# Side-chain swaps in a minibinder against YedF

The target is the sulfurtransferase-like selenium metabolism protein YedF from Desulfovibrionaceae.

Target sequence: MKTLDCRGLACPQPVMRTRDALEQGRPQELLVLVDNAAASENVSRFLRRSGFEVSVNQPENALWEVHGLSSATQVEAPEQAPAAAPAADTESRKTLVLITTDTLGRGDDELGARLMENFLASLPELGASLWRIVLLNGGVKLAATEGKCLDTLKQLESNGVSILVCGTCLNFFNLLEAKQVGETTNMMDVVTSLSLADKVIRP

Starting binder: NYLSVAEALKAFQSMAHKIEAGELVISQSELYQLHEIVMDRINSDESLSFAERRRARSDQDIWNDFALSQIEARERAA

In silico complex, binder last:
């Protein structure tokens, strides 16, 4: 029996440790120790998909024992054949900038706001390769809040940069009428933009 | 200039942590679409060996399942 002690690991690390252990040699019997219910559920689900019969015990408040017994009839689904990638070498190179917060980085919010101003002001250095800016979640505030970020976004748009702003997010923050730059979009347009971009920058 | 597969995985992982923290709210359908974009990137990268591609797909599946479990848990609590 193989035993993995995954207590103290943030999800999804217990599942990754379990996956790695199965790749090194599939045991007939496996015991995984985790310290929270969510991890036990995730490990249990992974082991069941991997062909194990799973039972879970909680002998202590901060200990779950996820016990897997190998089934006699394991068959893993075959991996999907890879699709040929388009090596979309375009002269203009479509760079997309994905902005999900109104501050740059984690730490100090006042510093982060100033860093975002500087980041946006530096984007013209990308030249013609800067194709699209997508604003999601907290980033939509940049399109609706008076200040240097808004002014810079307006200048980028007037210079031909496409700016898409999440409509669901604008509505959540009550900013639909406050938006002053960009086109209101939805998640399907965002997903499409991400798939069309040659490069995605997320500050 | 493509984002590397490693960079795409890291971006998805950052999103998954924001979902866990409640800093990002998206639907299961939206999560699936973002997951498929990362998978398409992994599948289209011709520089990856078979083993590297298999590992990247496995990593992405695990992170997607984690993010999905967070969305499902929040929906049950609502």
């Amino acid at each position: 029996m193989k035993t993995l002690d995954c207590r103290g690991l943030a999800c999804p690390q217990p599942v990754m440790r379990t996956r790695d252990a199965l790749e090194q040699g599939r045991p007939q019997e496996l015991l995984v120790l985790v310290d929270n219910a969510a991890a036990s559920e995730n490990v249990s689900r992974f082991l069941r998909r991997s062909g194990f019969e799973v039972s879970v015990n909680q002998p202590e408040n901060a200990l779950w024992e996820v016990h897997g017994l190998s089934s006699a009839t394991q068959v893993e689904a075959p991996e999907q054949a890879p699709a040929a990638a388009p090596a979309a070498d375009t002269e203009s190179r479509k760079t997309l900038v994905l902005i999900t917060t109104d501050t740059l980085g984690r730490g100090d919010d006042e510093l982060g706001a100033r860093l975002m101003e500087n980041f946006l002001a530096s984007l013209p250095e990308l030249g013609a390769s800067l194709w699209r800016i997508v604003l999601l979640n907290g980033g939509v505030k940049l399109a609706a809040t008076e200040g240097k970020c808004l002014d810079t976004l307006k200048q980028l748009e007037s210079n031909g940069v496409s700016i898409l702003v999440c409509g669901t997010c604008l509505n959540f923050f009550n900013l639909l009428e406050a938006k002053q730059v960009g086109e209101t979009t939805n998640m399907m347009d965002v997903v499409t933009s991400l798939s069309l971009a040659d490069k995605v920058i997320r500050p | 200039n493509y984002l590397s597969v490693a960079e795409a995985l890291k971006a998805f992982q950052s999103m998954a942590h924001k979902i866990e923290a409640g800093e990002l709210v998206i639907s299961q359908s939206e999560l699936y679409q973002l997951h498929e974009i990362v998978m398409d990137r992994i599948n289209s990268d011709e520089s990856l060996s078979f083993a590297e591609r298999r590992r990247a797909r496995s990593d992405q599946d695990i992170w997607n399942d984690f993010a999905l479990s967070q969305i499902e848990a929040r929906e049950r609590a609502a």

Every structure and binding effect described here comes from prediction, not experiment.

## N43->S + D45->L

What follows from these swaps in the binder's helix 2 and the next loop?

Result: Predicted affinity decreases sharply, and the variant has no reliable pose. Neither original residue holds a steady target contact, so the contacts leave the loss unexplained. The starting design remains the baseline.

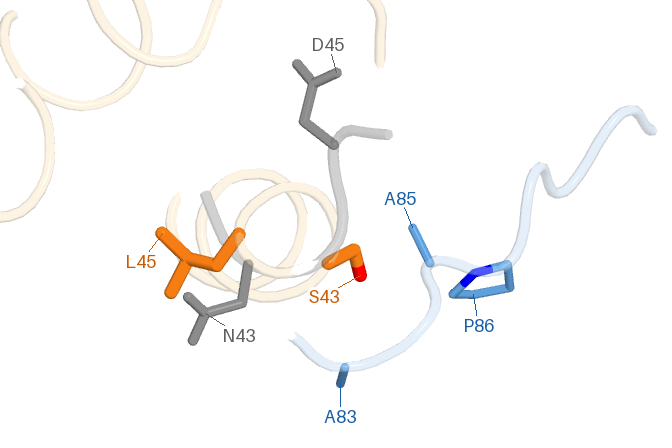
N43->S + D45->L near target A83, A85 and P86, with old side chains gray, new ones orange and target residues blue. Each close-up shows one of several predicted models, with close polar atoms joined by dashes; the text goes by what most predictions agree on, which may be fewer bonds.

## S14->E + M15->A + L68->D

How does the binder fare with these swaps in helices 1 and 3?

Result: It is a better predicted binder and becomes the baseline. The pose changes, but none of these positions steadily touches the target before or after. The added negative charge or reduced hydrophobic bulk may act indirectly.

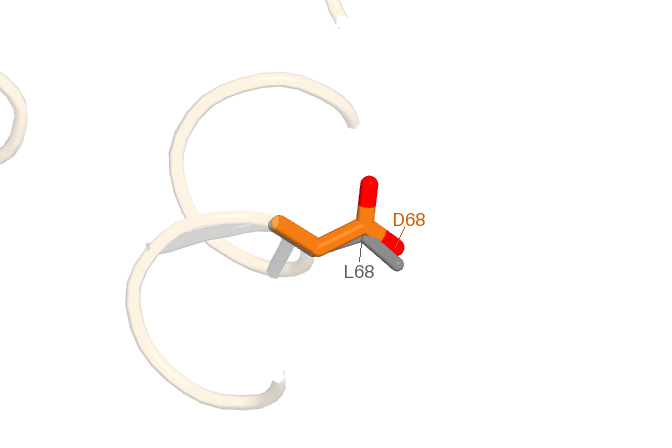
L68->D, with no target residue close enough to draw.

## F12->I + R55->H

What do these smaller side chains in helices 1 and 3 do?

Result: The variant underperforms in silico and is dropped. Binder R55 forms salt bridges with target D20 and E23 and packs against target R19 despite their like charges. In a different pose, H55 keeps that packing but only hydrogen-bonds to E23. Losing the charge pairing plausibly hurts, although the swap at position 12, which makes no steady contact, could contribute.

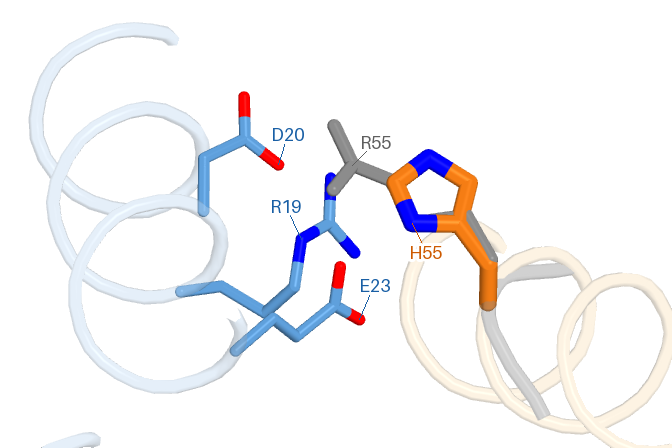
R55->H with target R19, D20 and E23.

## N1->K + I62->Q + D65->N

What happens when the N-terminus and helix 3 change together?

Result: Predicted affinity falls steeply, no dependable pose emerges, and the baseline stands. Binder I62 nestles against target P12, V15, M16 and R19, a largely nonpolar patch that probably suits glutamine poorly. Binder D65 pairs with target R45 and R49, using a charge that asparagine lacks. N1 has no steady partner.

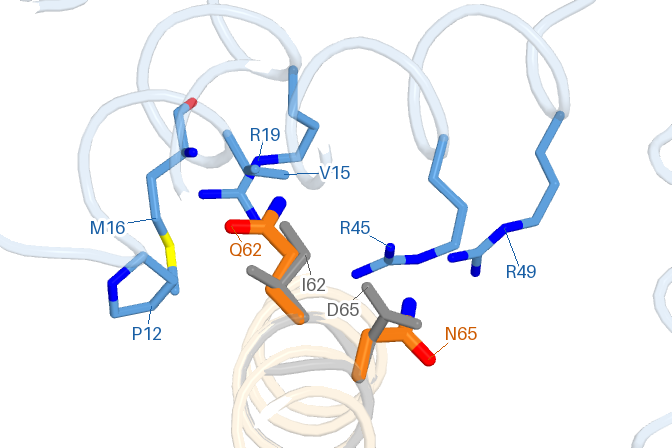
I62->Q + D65->N with target P12, V15, M16, R19, R45 and R49.

## L3->K + R55->Y + D65->N

How does this variant of the opening loop and helix 3 compare?

Result: It is a far poorer predicted binder, cannot be placed reliably, and is discarded. Binder R55 and D65 both lose the charges behind their salt bridges, a likely cause. Lysine also replaces binder L3, which rests against hydrophobic target V191.

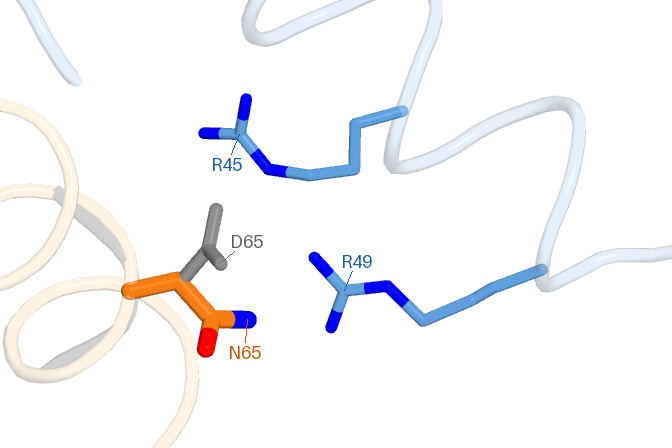
D65->N with target R45 and R49.

## N1->L + Y32->I

What is the effect of aliphatic residues at the N-terminus and in helix 2?

Result: Predicted affinity is essentially unchanged, so the baseline stays. Neither original residue has a steady contact. The pose shifts, but binder I32 only grazes target A87 and L1 finds no partner.

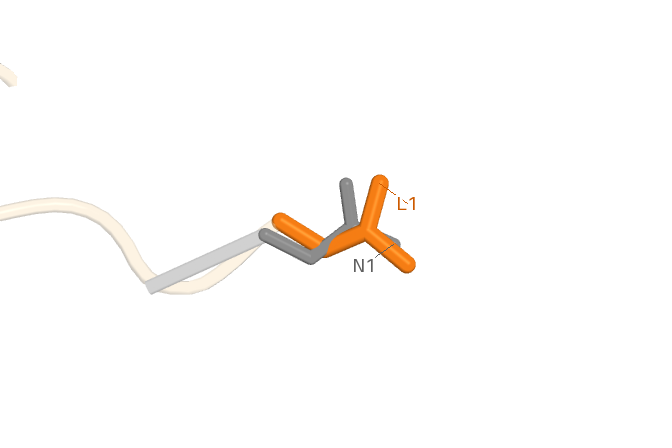
N1->L, with no target residue in drawing range.

## S29->E + L34->A + R55->S

How do these swaps in helices 2 and 3 play out?

Result: They are expected to reduce affinity and are not kept. The pose changes, and binder S55 merely brushes target R19, without arginine's salt bridges to D20 and E23. That probably matters more than losing the faint contacts of binder S29 with target P86 and binder L34 with target S195.

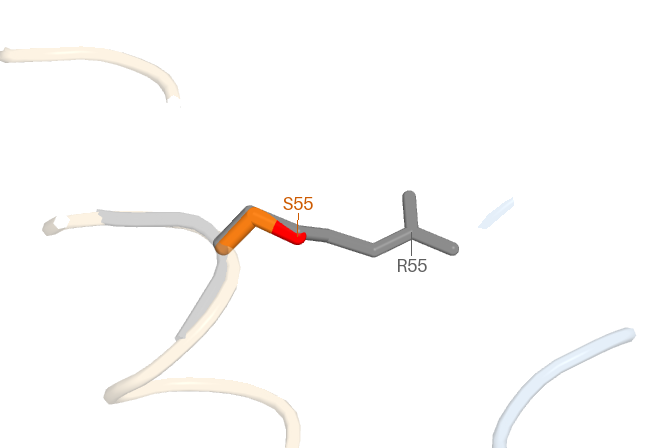
R55->S, with no target residue near enough to show.

## Y32->H + Q33->R + I37->V + S58->T

What comes of changing helix 2 along with a serine in helix 3?

Result: The variant underperforms badly in silico, with no trustworthy pose, and is set aside. In the baseline, binder I37 packs against target S195, Q33 skims it, and Y32 has no steady contact. Binder S58 hydrogen-bonds to target R19. Threonine keeps the hydroxyl, but its branching may crowd the site or strain the helix; no swap can be singled out.

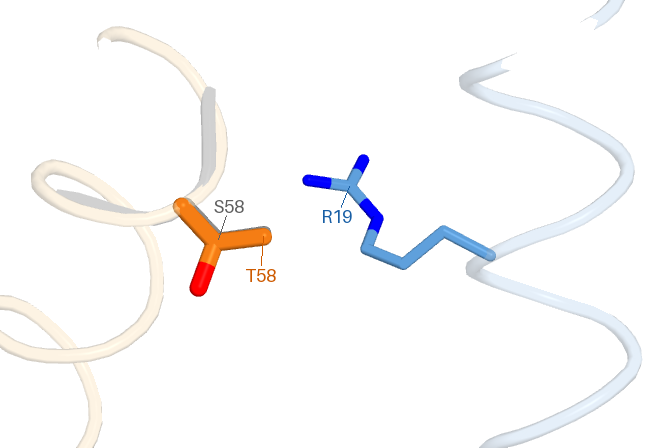
S58->T with target R19.

## H17->K + R55->Q + F66->K + S69->Q

How does the binder respond to lysines and glutamines in helices 1 and 3?

Result: Predicted affinity decreases greatly and the pose is unresolved, leaving the baseline in place. Binder F66 lies against target C11 and P12, where a charged lysine seems a poor substitute, and Q55 cannot form arginine's salt bridges. Binder H17 only brushes target C11, as binder S69 does target N42 and R45.

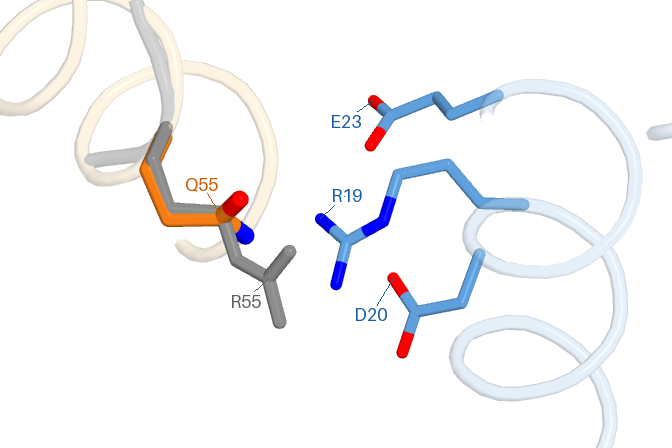
R55->Q with target R19, D20 and E23.

## A56->H + Q70->V

What does this pair of swaps in helix 3 do?

Result: The variant outperforms the baseline in silico and replaces it. The pose differs, yet neither position has a steady target contact before or after, so direct contacts do not account for the gain.

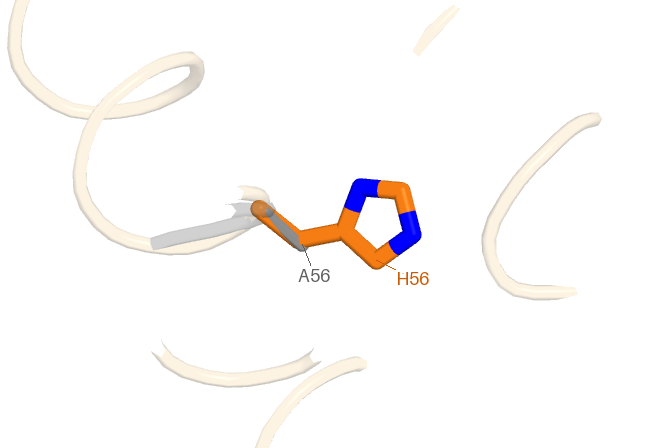
A56->H, with no target residue close enough to appear.

## R55->L + D59->N + I62->F + S69->A

How does helix 3 fare with this combination?

Result: It is expected to reduce affinity severely, yields no reliable pose, and is not carried forward. Binder D59 packs against target M16 and forms a salt bridge with R19; neutralizing it along with R55 removes complementary charges. Phenylalanine may also be too bulky for the site binder I62 fills. Binder S69 has only glancing contacts to lose.

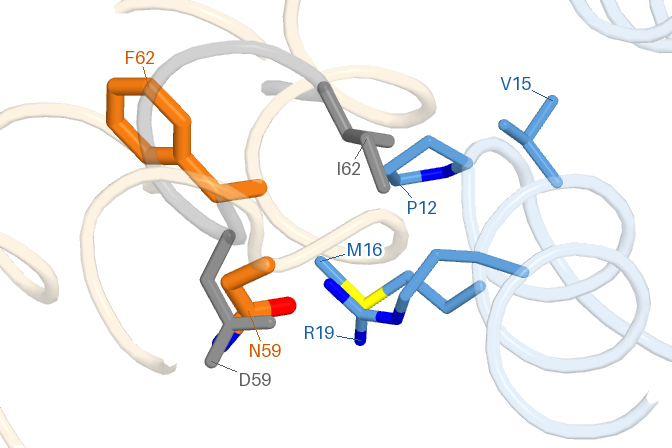
I62->F + D59->N with target P12, V15, M16 and R19.

## N43->Q + R54->M + R55->W + D65->G

What follows when these positions in helices 2 and 3 change?

Result: The variant is a much poorer predicted binder with no credible pose, and the baseline holds. Binder N43 and R54 have no steady contacts in this baseline. The likelier causes are losing the salt bridges of binder R55 and D65, and placing flexible glycine within a helix.

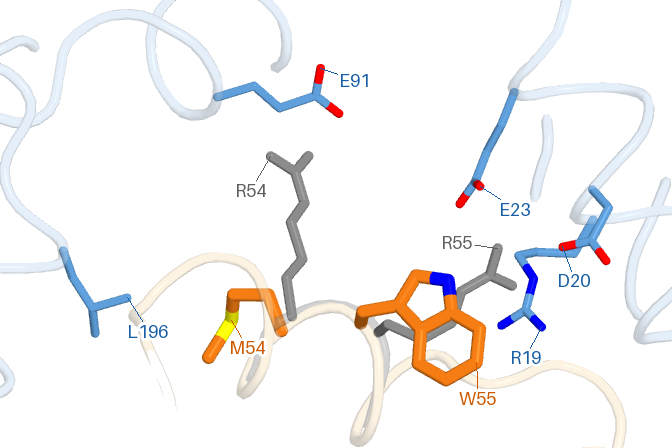
R55->W + R54->M with target R19, D20, E23, E91 and L196.

## L34->F + E36->M + N64->H + E75->R

How does this set, spread over helices 2 and 3, compare?

Result: Predicted affinity increases, making this the baseline. None of the original residues has a steady contact, and among the replacements only R75 reaches the target, grazing E177 and K179. As the pose shifts, however, binder S27 and S29 gain hydrogen bonds to target E177 and N171, respectively, and binder Y32 settles against target G167. This additional patch may explain the gain, though no single swap can be credited.

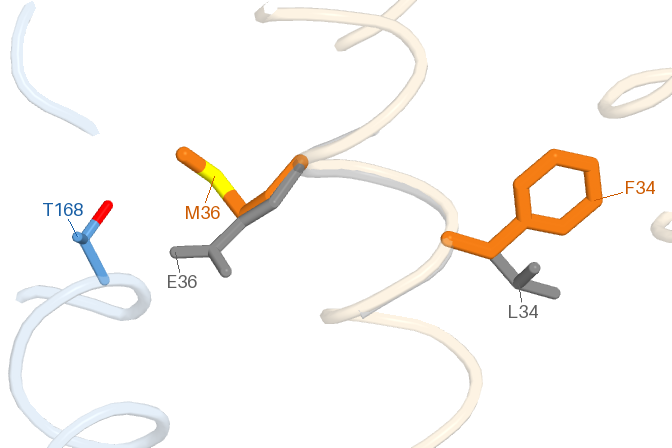
E36->M + L34->F near target T168.

## S29->D + D61->P

What happens with aspartate in helix 2 and proline in helix 3?

Result: The variant underperforms heavily in silico, lacks a dependable pose, and is dropped. Binder S29 hydrogen-bonds to target N171, and binder D61 to target N186. Proline probably disrupts the main binding helix, while aspartate may be repelled by target E177.

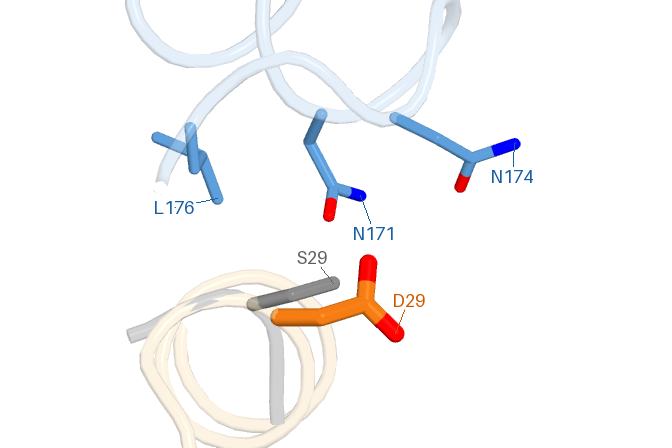
S29->D with target N171, N174 and L176.

## S27->N + R55->K + D59->I + I62->A

How do these swaps in a loop and helix 3 turn out?

Result: Predicted affinity drops a long way and the pose is uncertain, so the baseline stays. Lysine preserves the charge at binder position 55, but I59 cannot pair with target R19, and A62 likely leaves a gap over target P12, V15 and M16. Binder S27's hydrogen bond to target E177 is also at risk.

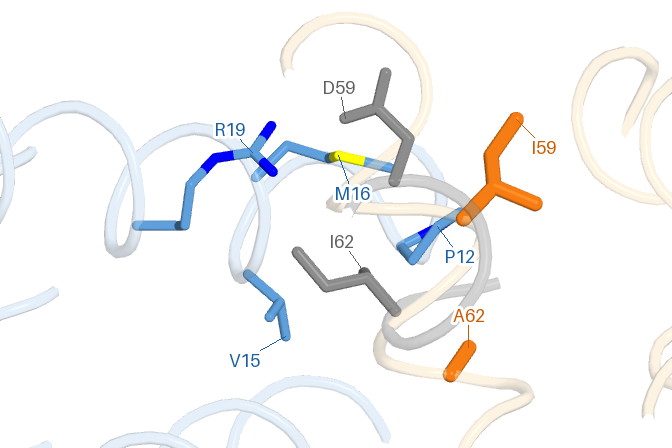
I62->A + D59->I with target P12, V15, M16 and R19.

## S29->A + D61->M + F66->Y + R75->M

What is the effect of these swaps in helices 2 and 3?

Result: The variant performs about equally in silico, and the baseline is retained. Binder Y66 packs against target C11 and P12 as phenylalanine does. Binder M61 trades a hydrogen bond for packing against target N186 and M188. Binder A29 loses the bond to target N171 and just brushes L176 and E177, while binder M75 has no steady contact. These hydrogen bonds appear dispensable, or their loss is offset.

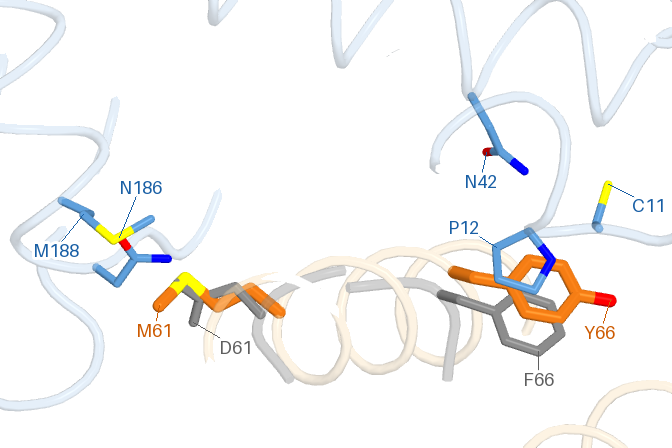
F66->Y + D61->M with target C11, P12, N42, N186 and M188.

## What the predictions favor

The best design carries S14->E + M15->A + L68->D, then A56->H + Q70->V, then L34->F + E36->M + N64->H + E75->R. It is a far better predicted binder than the start, with a confidently modelled interface.

Final binder: NYLSVAEALKAFQEAAHKIEAGELVISQSELYQFHMIVMDRINSDESLSFAERRRHRSDQDIWHDFADSVIEARRRAA

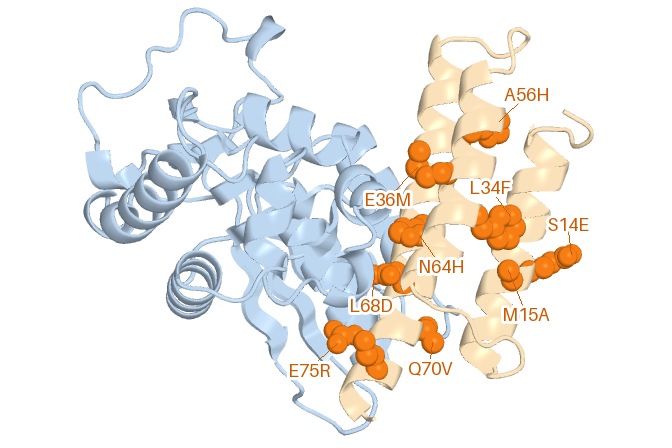
The final complex, with the target pale blue, the binder pale orange and side chains that differ from the start as orange spheres.

The predictions favor a hydrophobic core on binder helix 3: I62, W63 and an aromatic residue at 66, together covering target C11, P12, V15 and M16. Around it they favor complementary charges, with binder R55 facing target D20 and E23, binder D59 facing target R19, and binder D65 facing target R45 and R49. Binder S58 and S69 add hydrogen bonds to target R19 and N42.

A second patch sets binder Y32 against target G167, T168, N171 and L176, with binder S27 and the Q28 backbone bonding to target E177. Binder positions 29 and 61 tolerate alanine and methionine in the combination tried.

The predictions disfavor replacing binder R55, removing the acids at 59 or 65, changing the size or polarity of I62, and putting lysine at 66, or proline or glycine in helix 3. These are inferences, since every variant combines swaps. The predicted gains all come from changing positions with no steady target contact while leaving the core intact.